The surface this binder covers is a patch of helices, strands and loops on a DUF4158 domain-containing protein from Nocardiopsaceae. The binder is a nanobody, with three variable loops called CDR1, CDR2 and CDR3. Nothing here is measured in a laboratory: every structure is computed, and every outcome is a prediction of how well the two proteins fit.

Target sequence: MPRVLYMQDRRTRETWPFLTLHDDGSLTTDDAQMVKAVPRLRAKLGYSDERVFEYWKTKGNAYVRYFEA

Starting nanobody: QVQLVESGGGSVQAGGSLRLSCAASGSISSSYTRGWFRQAPGKEREGVAALNPGTGRTYYADSVKGRFTVSLDNAKNTVYLQMNSLKPEDTALYYCAAGQFNFPYFSDPDLVDYWGQGTQVTVSA

Backbone model:
């Protein structure tokens, strides 16, 4: 069963799917910047796609939050 | 050979103002986000302000919103941070930063492409 990480704009509360982790361990995204950011983080941190998914679950700030539904 | 060089740091009393500058040398894309991070002793480096030069949009940490202003002088390839109403909790090493990713991704230090050496800002009570 694919796992989906959502991004929410904290001010507007608009929410959209951000990252999808598939059963085969592959990570996909429709966000044009994330298409570039995922391989960058894998290379810099030595992370698998699954670990990038978990890494991003902890990355929130005053403007956005990330959550798994 | 991109280099970011900060200047304008120093000591000031609470309520005062400082203006930081960051000159970029070498080939840096005009579309790169420019911004400022800071790191207080014993704390993680945090994003302070960012500017997307393509849209002109600016972004600020909640703790500095209304007090700090980021701006870019394209002719001088220099980004500025105007810091007003300074507080002791603003004391930190301030880093100029540049990268290919826009906010909110730029707020993640692991996604920044270039860093300056840092300039110290000290705000006394």
């Amino acid at each position: 069963m694919p796992r989906v990480l959502y991004m929410q704009d904290r001010r507007t509360r608009e929410t959209w799917p951000f990252l999808t982790l598939h059963d085969d361990g592959s990570l996909t995204t429709d966000d044009a910047q994330m298409v570039k950011a995922v391989p960058r983080l894998r290379a810099k941190l030595g992370y698998s796609d699954e670990r990038v998914f978990e890494y991003w679950k902890t990355k929130g700030n005053a403007y956005v939050r990330y959550f798994e539904a | 050979q991109v280099q970011l060089v900060e200047s304008g740091g120093g000591s000031v009393q609470a309520g005062g103002s400082l203006r930081l500058s960051c000159a970029a040398s070498g080939s840096i894309s005009s579309s790169y986000t420019r911004g400022w991070f800071r790191q207080a002793p014993g704390k993680e480096r945090e994003g302070v302000a960012a500017l997307n030069p393509g849209t002109g949009r600016t972004y600020y940490a909640d703790s500095v919103k209304g007090r700090f202003t980021v701006s870019l002088d394209n002719a001088k390839n220099t980004v500025y941070l105007q810091m007003n109403s300074l507080k002791p909790e603003d004391t930190a090493l301030y880093y100029c930063a540049a990268g290919q990713f826009n906010f909110p991704y730029f707020s993640d230090p692991d996604l920044v492409d270039y860093w300056g050496q840092g300039t110290q800002v000290t705000v006394s009570a």

Residues are numbered sequentially along each chain, without an antibody numbering scheme. Mutations are always in the binder, and each variant is compared with the parent sequence, the best design up to that point.

## Variant 1: positions 108 and 110

The predicted binding outcome for aspartate 108 to glycine with aspartate 110 to serine, both in CDR3, is a loss against the parent sequence. Two negative charges go and the loop may become more flexible, but neither design has a reliable placement on the target, so contacts cannot explain the result.

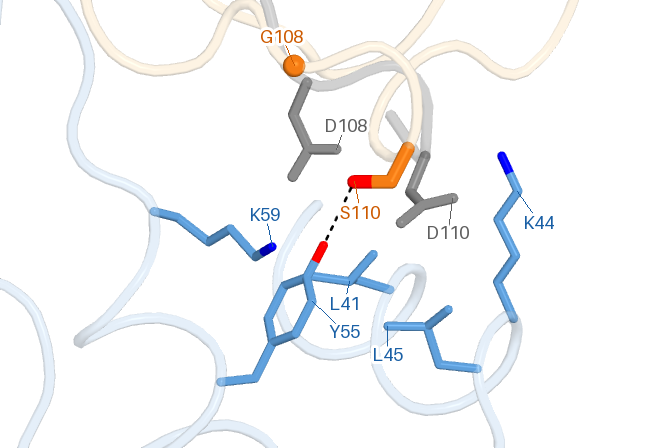
Aspartate 108 to glycine and aspartate 110 to serine near target Lys44, Tyr55 and Lys59, with old side chains gray, new ones orange and target residues blue. Throughout, dashed lines are the polar contacts of just the one model drawn; the text follows the consensus of the predictions, so the two can differ.

## Variant 2: positions 59 and 111

When tyrosine 59 to lysine in CDR2 and leucine 111 to lysine in CDR3 are introduced, the complex is predicted to be weaker. Two largely hydrophobic side chains become charged. The binding mode remains uncertain, and the cost cannot be divided between them.

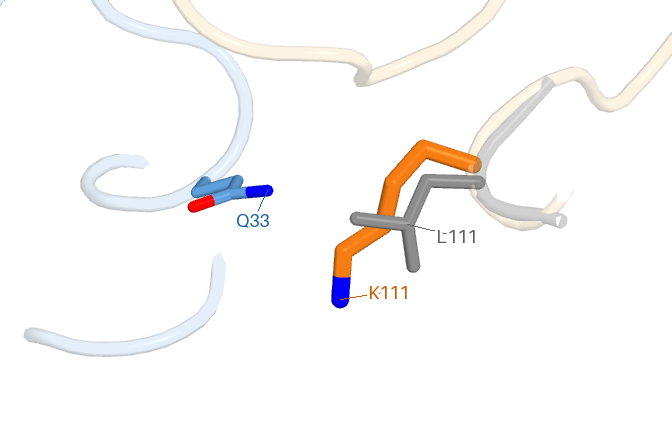
Leucine 111 to lysine near target Gln33, with the old binder laid onto the new pose.

## Variant 3: position 109

For predicted binding, proline 109 to leucine in CDR3 is harmful. Proline restricts the backbone, so its removal may loosen the loop, though no dependable contacts are available to confirm this.

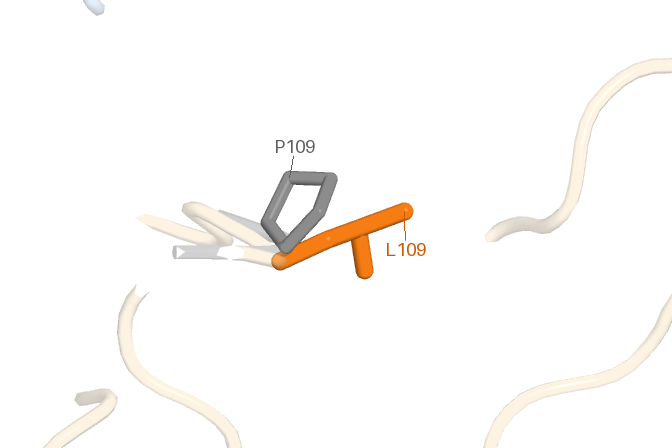
Proline 109 to leucine, with no target residue close enough to be drawn.

## Variant 4: position 107

Following serine 107 to tyrosine in CDR3, the nanobody is expected to bind about as strongly as before. The added aromatic ring leaves the binding mode unresolved, and the mutation is not kept.

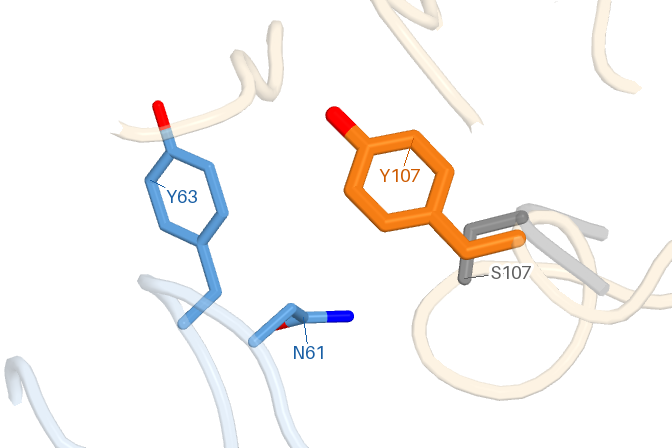
Serine 107 to tyrosine near target Asn61 and Tyr63.

## Variant 5: position 109

Against the parent sequence, the computed outcome for proline 109 to glutamine is a loss. Again the model settles on no placement. A polar and a hydrophobic replacement both fare worse, which suggests that the proline ring itself matters.

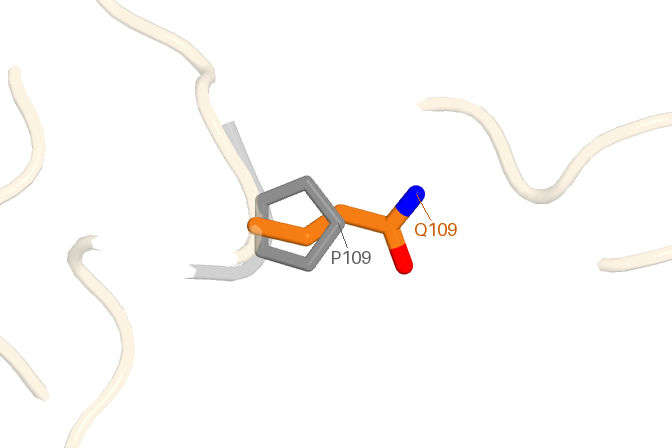
Proline 109 to glutamine, with no target residue near enough to appear.

## Variant 6: position 105

With tyrosine 105 to threonine in CDR3, the modelled complex is weaker. A hydroxyl remains while a large aromatic surface goes, but both structures are too uncertain to show what that surface touches. The starting design is still the parent sequence.

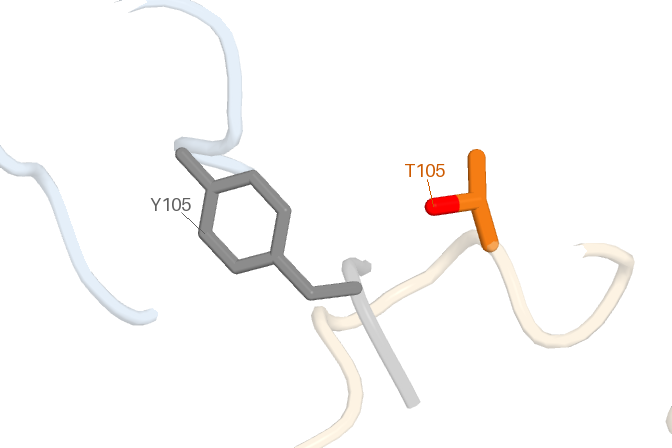
Tyrosine 105 to threonine, with the old binder laid onto the new pose and no target residue close enough to be drawn.

## Variant 7: position 108

For predicted binding, aspartate 108 to asparagine is highly beneficial. The nanobody now takes up a well-defined position, in which its Asn108 forms a hydrogen bond with Tyr55 on a target helix. Asparagine is nearly the same shape as aspartate, but it is neutral and can donate hydrogen bonds as well as accept them, which may suit this site better. This variant becomes the parent sequence.

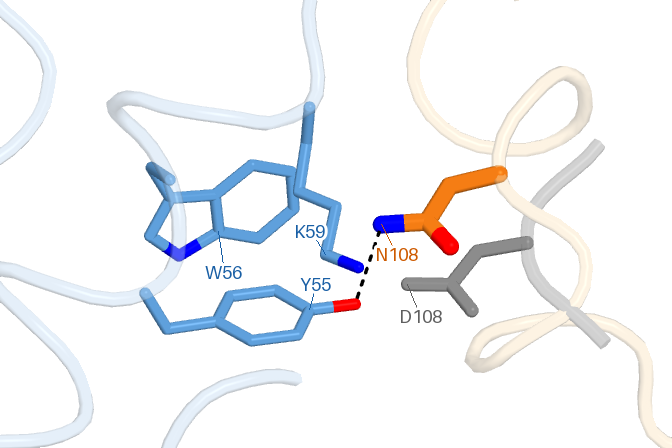
Aspartate 108 to asparagine near target Tyr55, Trp56 and Lys59.

## Variant 8: positions 101 and 108

Following phenylalanine 101 to tyrosine and asparagine 108 to arginine, both in CDR3, the nanobody is predicted to bind far more weakly. In the parent sequence, Phe101 lies against the target's helical Gln33, Lys36 and Ala37, while Asn108 bonds to target Tyr55. The variant has no clear binding mode. The added hydroxyl, the long positive side chain, or both could be responsible.

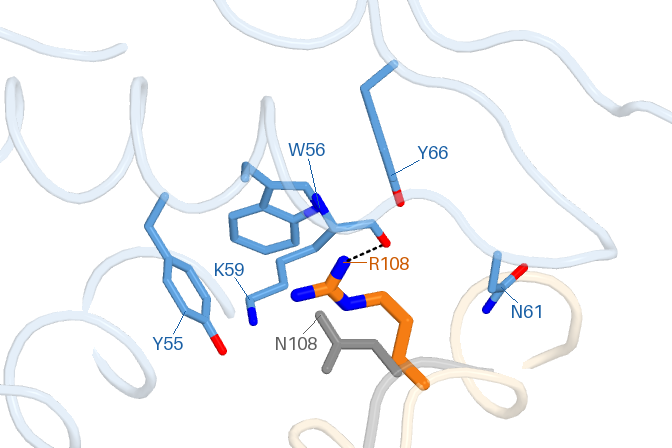
Asparagine 108 to arginine near target Tyr55, Trp56 and Lys59.

## Variant 9: positions 29 and 103

The predicted outcome for serine 29 to proline in CDR1 with phenylalanine 103 to histidine in CDR3 is a large gain over the parent sequence. Binder position 29 makes no lasting target contact in either form. His103 rests against target Tyr63 as phenylalanine does, and adds a backbone hydrogen bond with target Gln33.

Elsewhere, binder Pro104 gains a backbone hydrogen bond with target Asn61, and binder Lys65 no longer lies near the like charge of target Arg11. These shifts suggest that the whole nanobody seats better, although neither mutation can be credited alone. Both are carried forward.

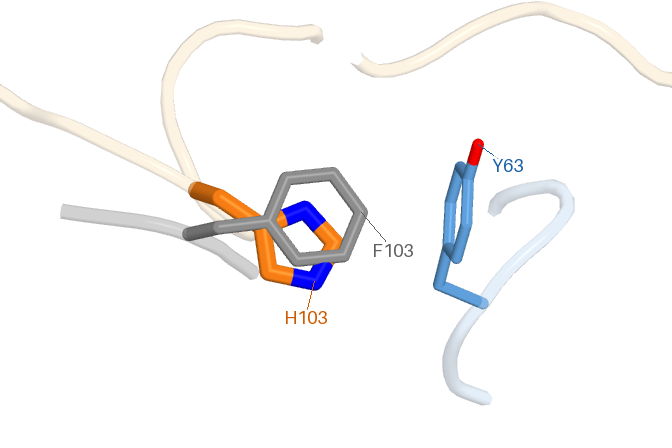
Phenylalanine 103 to histidine beside target Tyr63.

## Variant 10: position 108

When asparagine 108 to aspartate restores the original residue, the computed complex is far weaker. The defined placement disappears, and with it the bond to target Tyr55. The advantage of the amide over the acid thus persists in the new parent sequence.

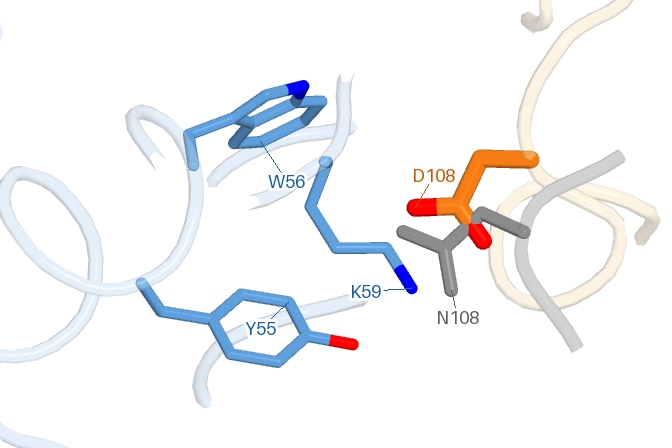
Asparagine 108 to aspartate near target Tyr55, Trp56 and Lys59.

## Variant 11: position 108

For modelled binding, asparagine 108 to serine is very harmful. Serine is also neutral and polar, yet the binding mode becomes uncertain. Removing the negative charge is evidently not enough: the bond to target Tyr55 probably needs the reach and geometry of asparagine's amide.

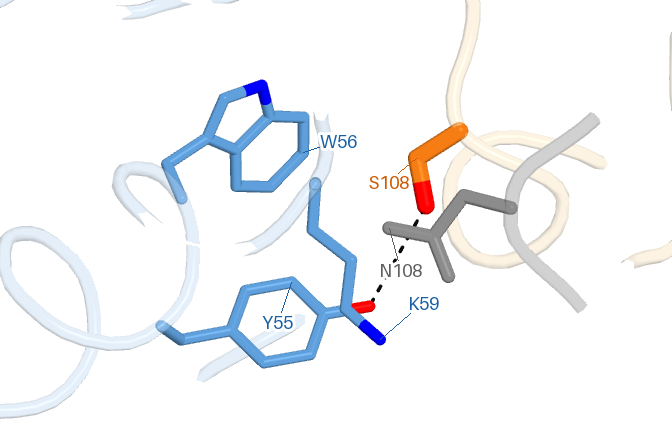
Asparagine 108 to serine near target Tyr55, Trp56 and Lys59.

## Variant 12: positions 109 and 111

Following proline 109 to isoleucine and leucine 111 to isoleucine, binding is expected to be much weaker. In the parent sequence, Pro109 only grazes target Lys44, whereas Leu111 nestles among target Ala37, Leu41 and Trp56. The variant has no reliable placement. Isoleucine branches closer to the backbone and may fit that hydrophobic patch poorly, but losing the proline, already unfavorable in variants 3 and 5, could also account for the result.

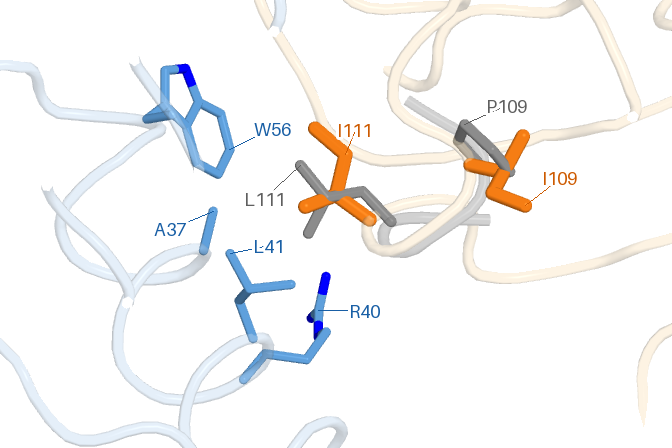
Proline 109 to isoleucine and leucine 111 to isoleucine, with target Ala37, Arg40, Leu41 and Trp56.

## Variant 13: position 59

Relative to the parent sequence, the predicted outcome for tyrosine 59 to isoleucine is a large loss. The binder's Tyr59 leans on Tyr63 in a target loop, and without it the model cannot place the nanobody with confidence. Hydrophobicity alone appears insufficient, perhaps because a flat ring meets the target's tyrosine better than a branched chain does.

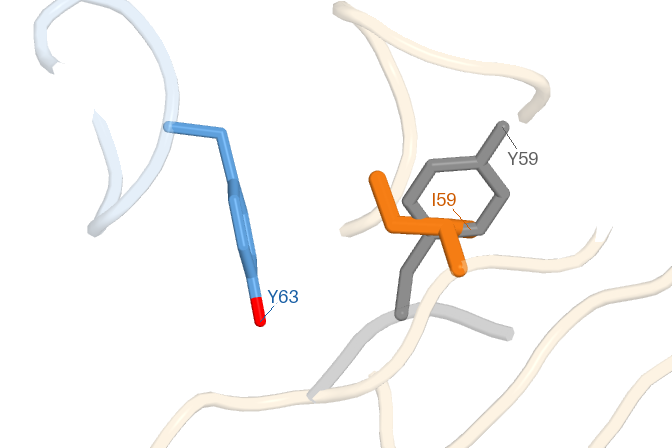
Tyrosine 59 to isoleucine beside target Tyr63.

## Variant 14: positions 105 and 113

When tyrosine 105 to histidine and aspartate 113 to asparagine are introduced in CDR3, the predicted complex is far weaker. Binder Tyr105 fills a pocket formed by target Met7, Phe18, Asp31, Gln33, Met34 and Trp56, and forms a hydrogen bond with that Asp31. Binder Asp113 makes a salt bridge with target Arg40. The variant loses its defined position, plausibly because histidine underfills the pocket, because asparagine lacks the charge, or both.

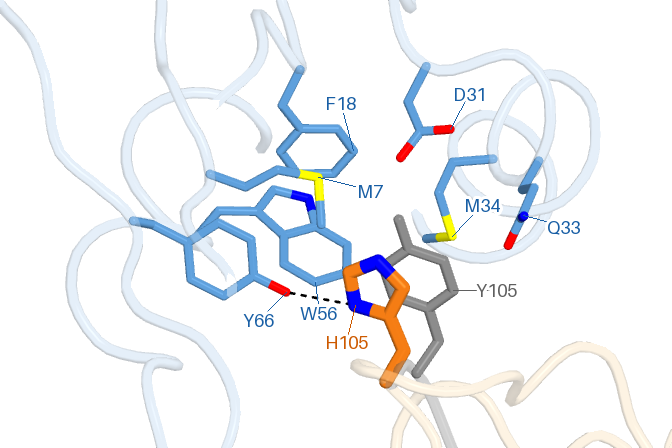
Tyrosine 105 to histidine among target Met7, Phe18, Asp31, Met34 and Trp56.

## Variant 15: positions 112 and 113

For computed binding, valine 112 to threonine with aspartate 113 to glycine, both in CDR3, is very harmful. The parent sequence holds target Arg40 through a backbone hydrogen bond from Val112 and the salt bridge from Asp113, while the variant has no settled placement. Threonine could in principle keep a backbone bond, so the missing charge is a likely cause, though it is not tested alone.

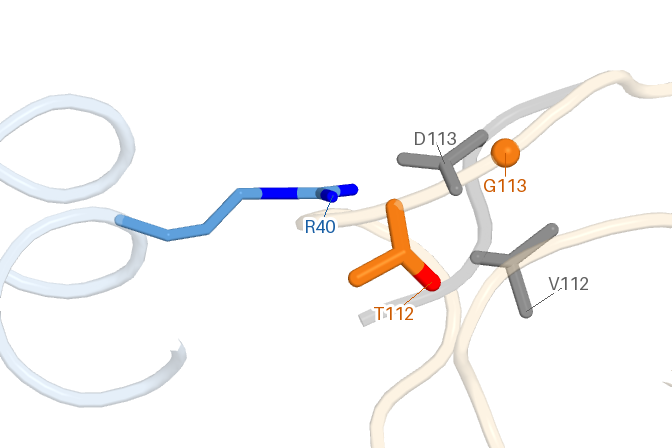
Valine 112 to threonine and aspartate 113 to glycine near target Arg40, with the variant laid onto the earlier design's pose.

## Variant 16: positions 105 and 113

Following tyrosine 105 to tryptophan and aspartate 113 to glutamine, the nanobody is predicted to bind far more weakly, and its position becomes uncertain. Tryptophan is bulkier than tyrosine and lacks a hydroxyl to offer target Asp31, while glutamine cannot form a salt bridge with target Arg40. Either change could explain the loss.

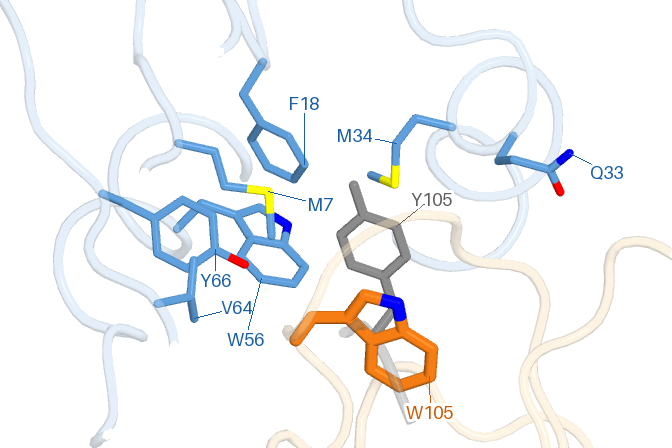
Tyrosine 105 to tryptophan among target Met7, Phe18, Met34 and Trp56.

## Variant 17: positions 101 and 110

The modelled outcome for phenylalanine 101 to alanine with aspartate 110 to glutamate is a large loss against the parent sequence. Alanine removes the ring that covers target Gln33, Lys36 and Ala37. Binder Asp110 makes a salt bridge and a backbone hydrogen bond with target Lys44, touches Leu45 and bonds to Tyr55. Glutamate keeps the charge but may be too long for that arrangement. With no trustworthy structure for the variant, the two effects cannot be separated.

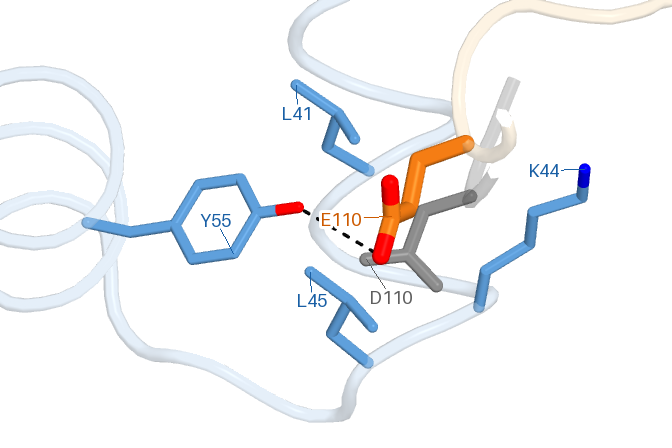
Aspartate 110 to glutamate near target Lys44, Leu45 and Tyr55.

## Variant 18: positions 102 and 107

When asparagine 102 to lysine and serine 107 to aspartate are introduced in CDR3, the predicted complex is tighter. Binder Lys102 keeps the backbone hydrogen bond with target Gln33 and now also lies against that residue. Binder Asp107 likewise keeps a hydrogen bond with target Asn61 and adds close contact with it. The gain may come from extra packing around existing bonds, though the share of each mutation is unknown. Both are kept.

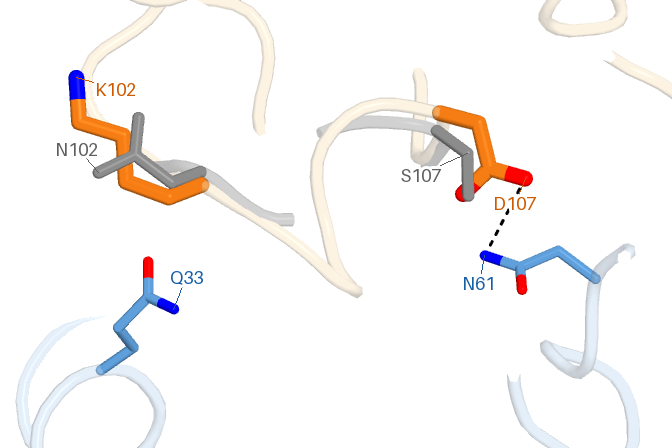
Asparagine 102 to lysine and serine 107 to aspartate with target Gln33 and Asn61.

## The resulting design

Variant 18 is the best design overall, with a confidently modelled interface and far better predicted binding than the start. It carries serine 29 to proline, asparagine 102 to lysine, phenylalanine 103 to histidine, serine 107 to aspartate and aspartate 108 to asparagine.

Final nanobody: QVQLVESGGGSVQAGGSLRLSCAASGSIPSSYTRGWFRQAPGKEREGVAALNPGTGRTYYADSVKGRFTVSLDNAKNTVYLQMNSLKPEDTALYYCAAGQFKHPYFDNPDLVDYWGQGTQVTVSA

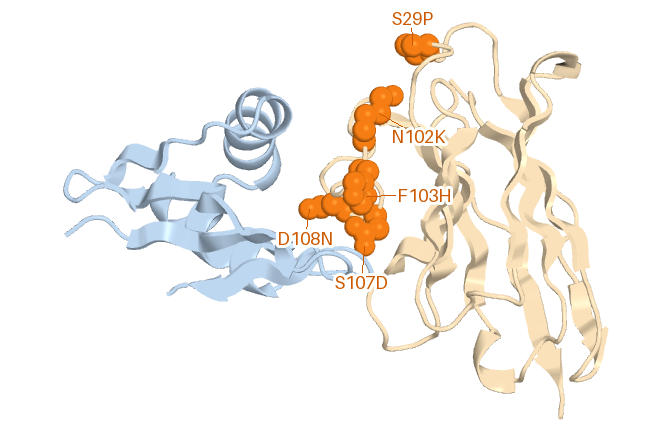
The whole final complex, with the target pale blue, the binder pale orange and the side chains that differ from the start as orange spheres.

The predictions favor an interface carried mainly by CDR3. The binder's Tyr105 fills a largely hydrophobic pocket and bonds to target Asp31, while Phe101 and Leu111 cover the helix around target Ala37. Outside that loop, binder Tyr59 joins His103 and Phe106 against target Tyr63. The clearest single preferences are for that tyrosine at 59 and for asparagine at 108, facing target Tyr55.

Around these positions, the predictions favor aspartate at 113 opposite target Arg40, aspartate at 110 beside target Tyr55, and proline at 109, probably for loop shape. Lys102 with Asp107 and Pro29 with His103 are supported only as pairs.

The changes to avoid are aspartate or serine at 108, isoleucine at 59, and replacement of Pro109 or Tyr105. Changes at 101 and 110 through 113 also fare poorly, though each is seen only alongside another mutation. In these models the target wants closely matched shape and hydrogen-bond geometry, and even chemically similar substitutions can cost much of the predicted binding.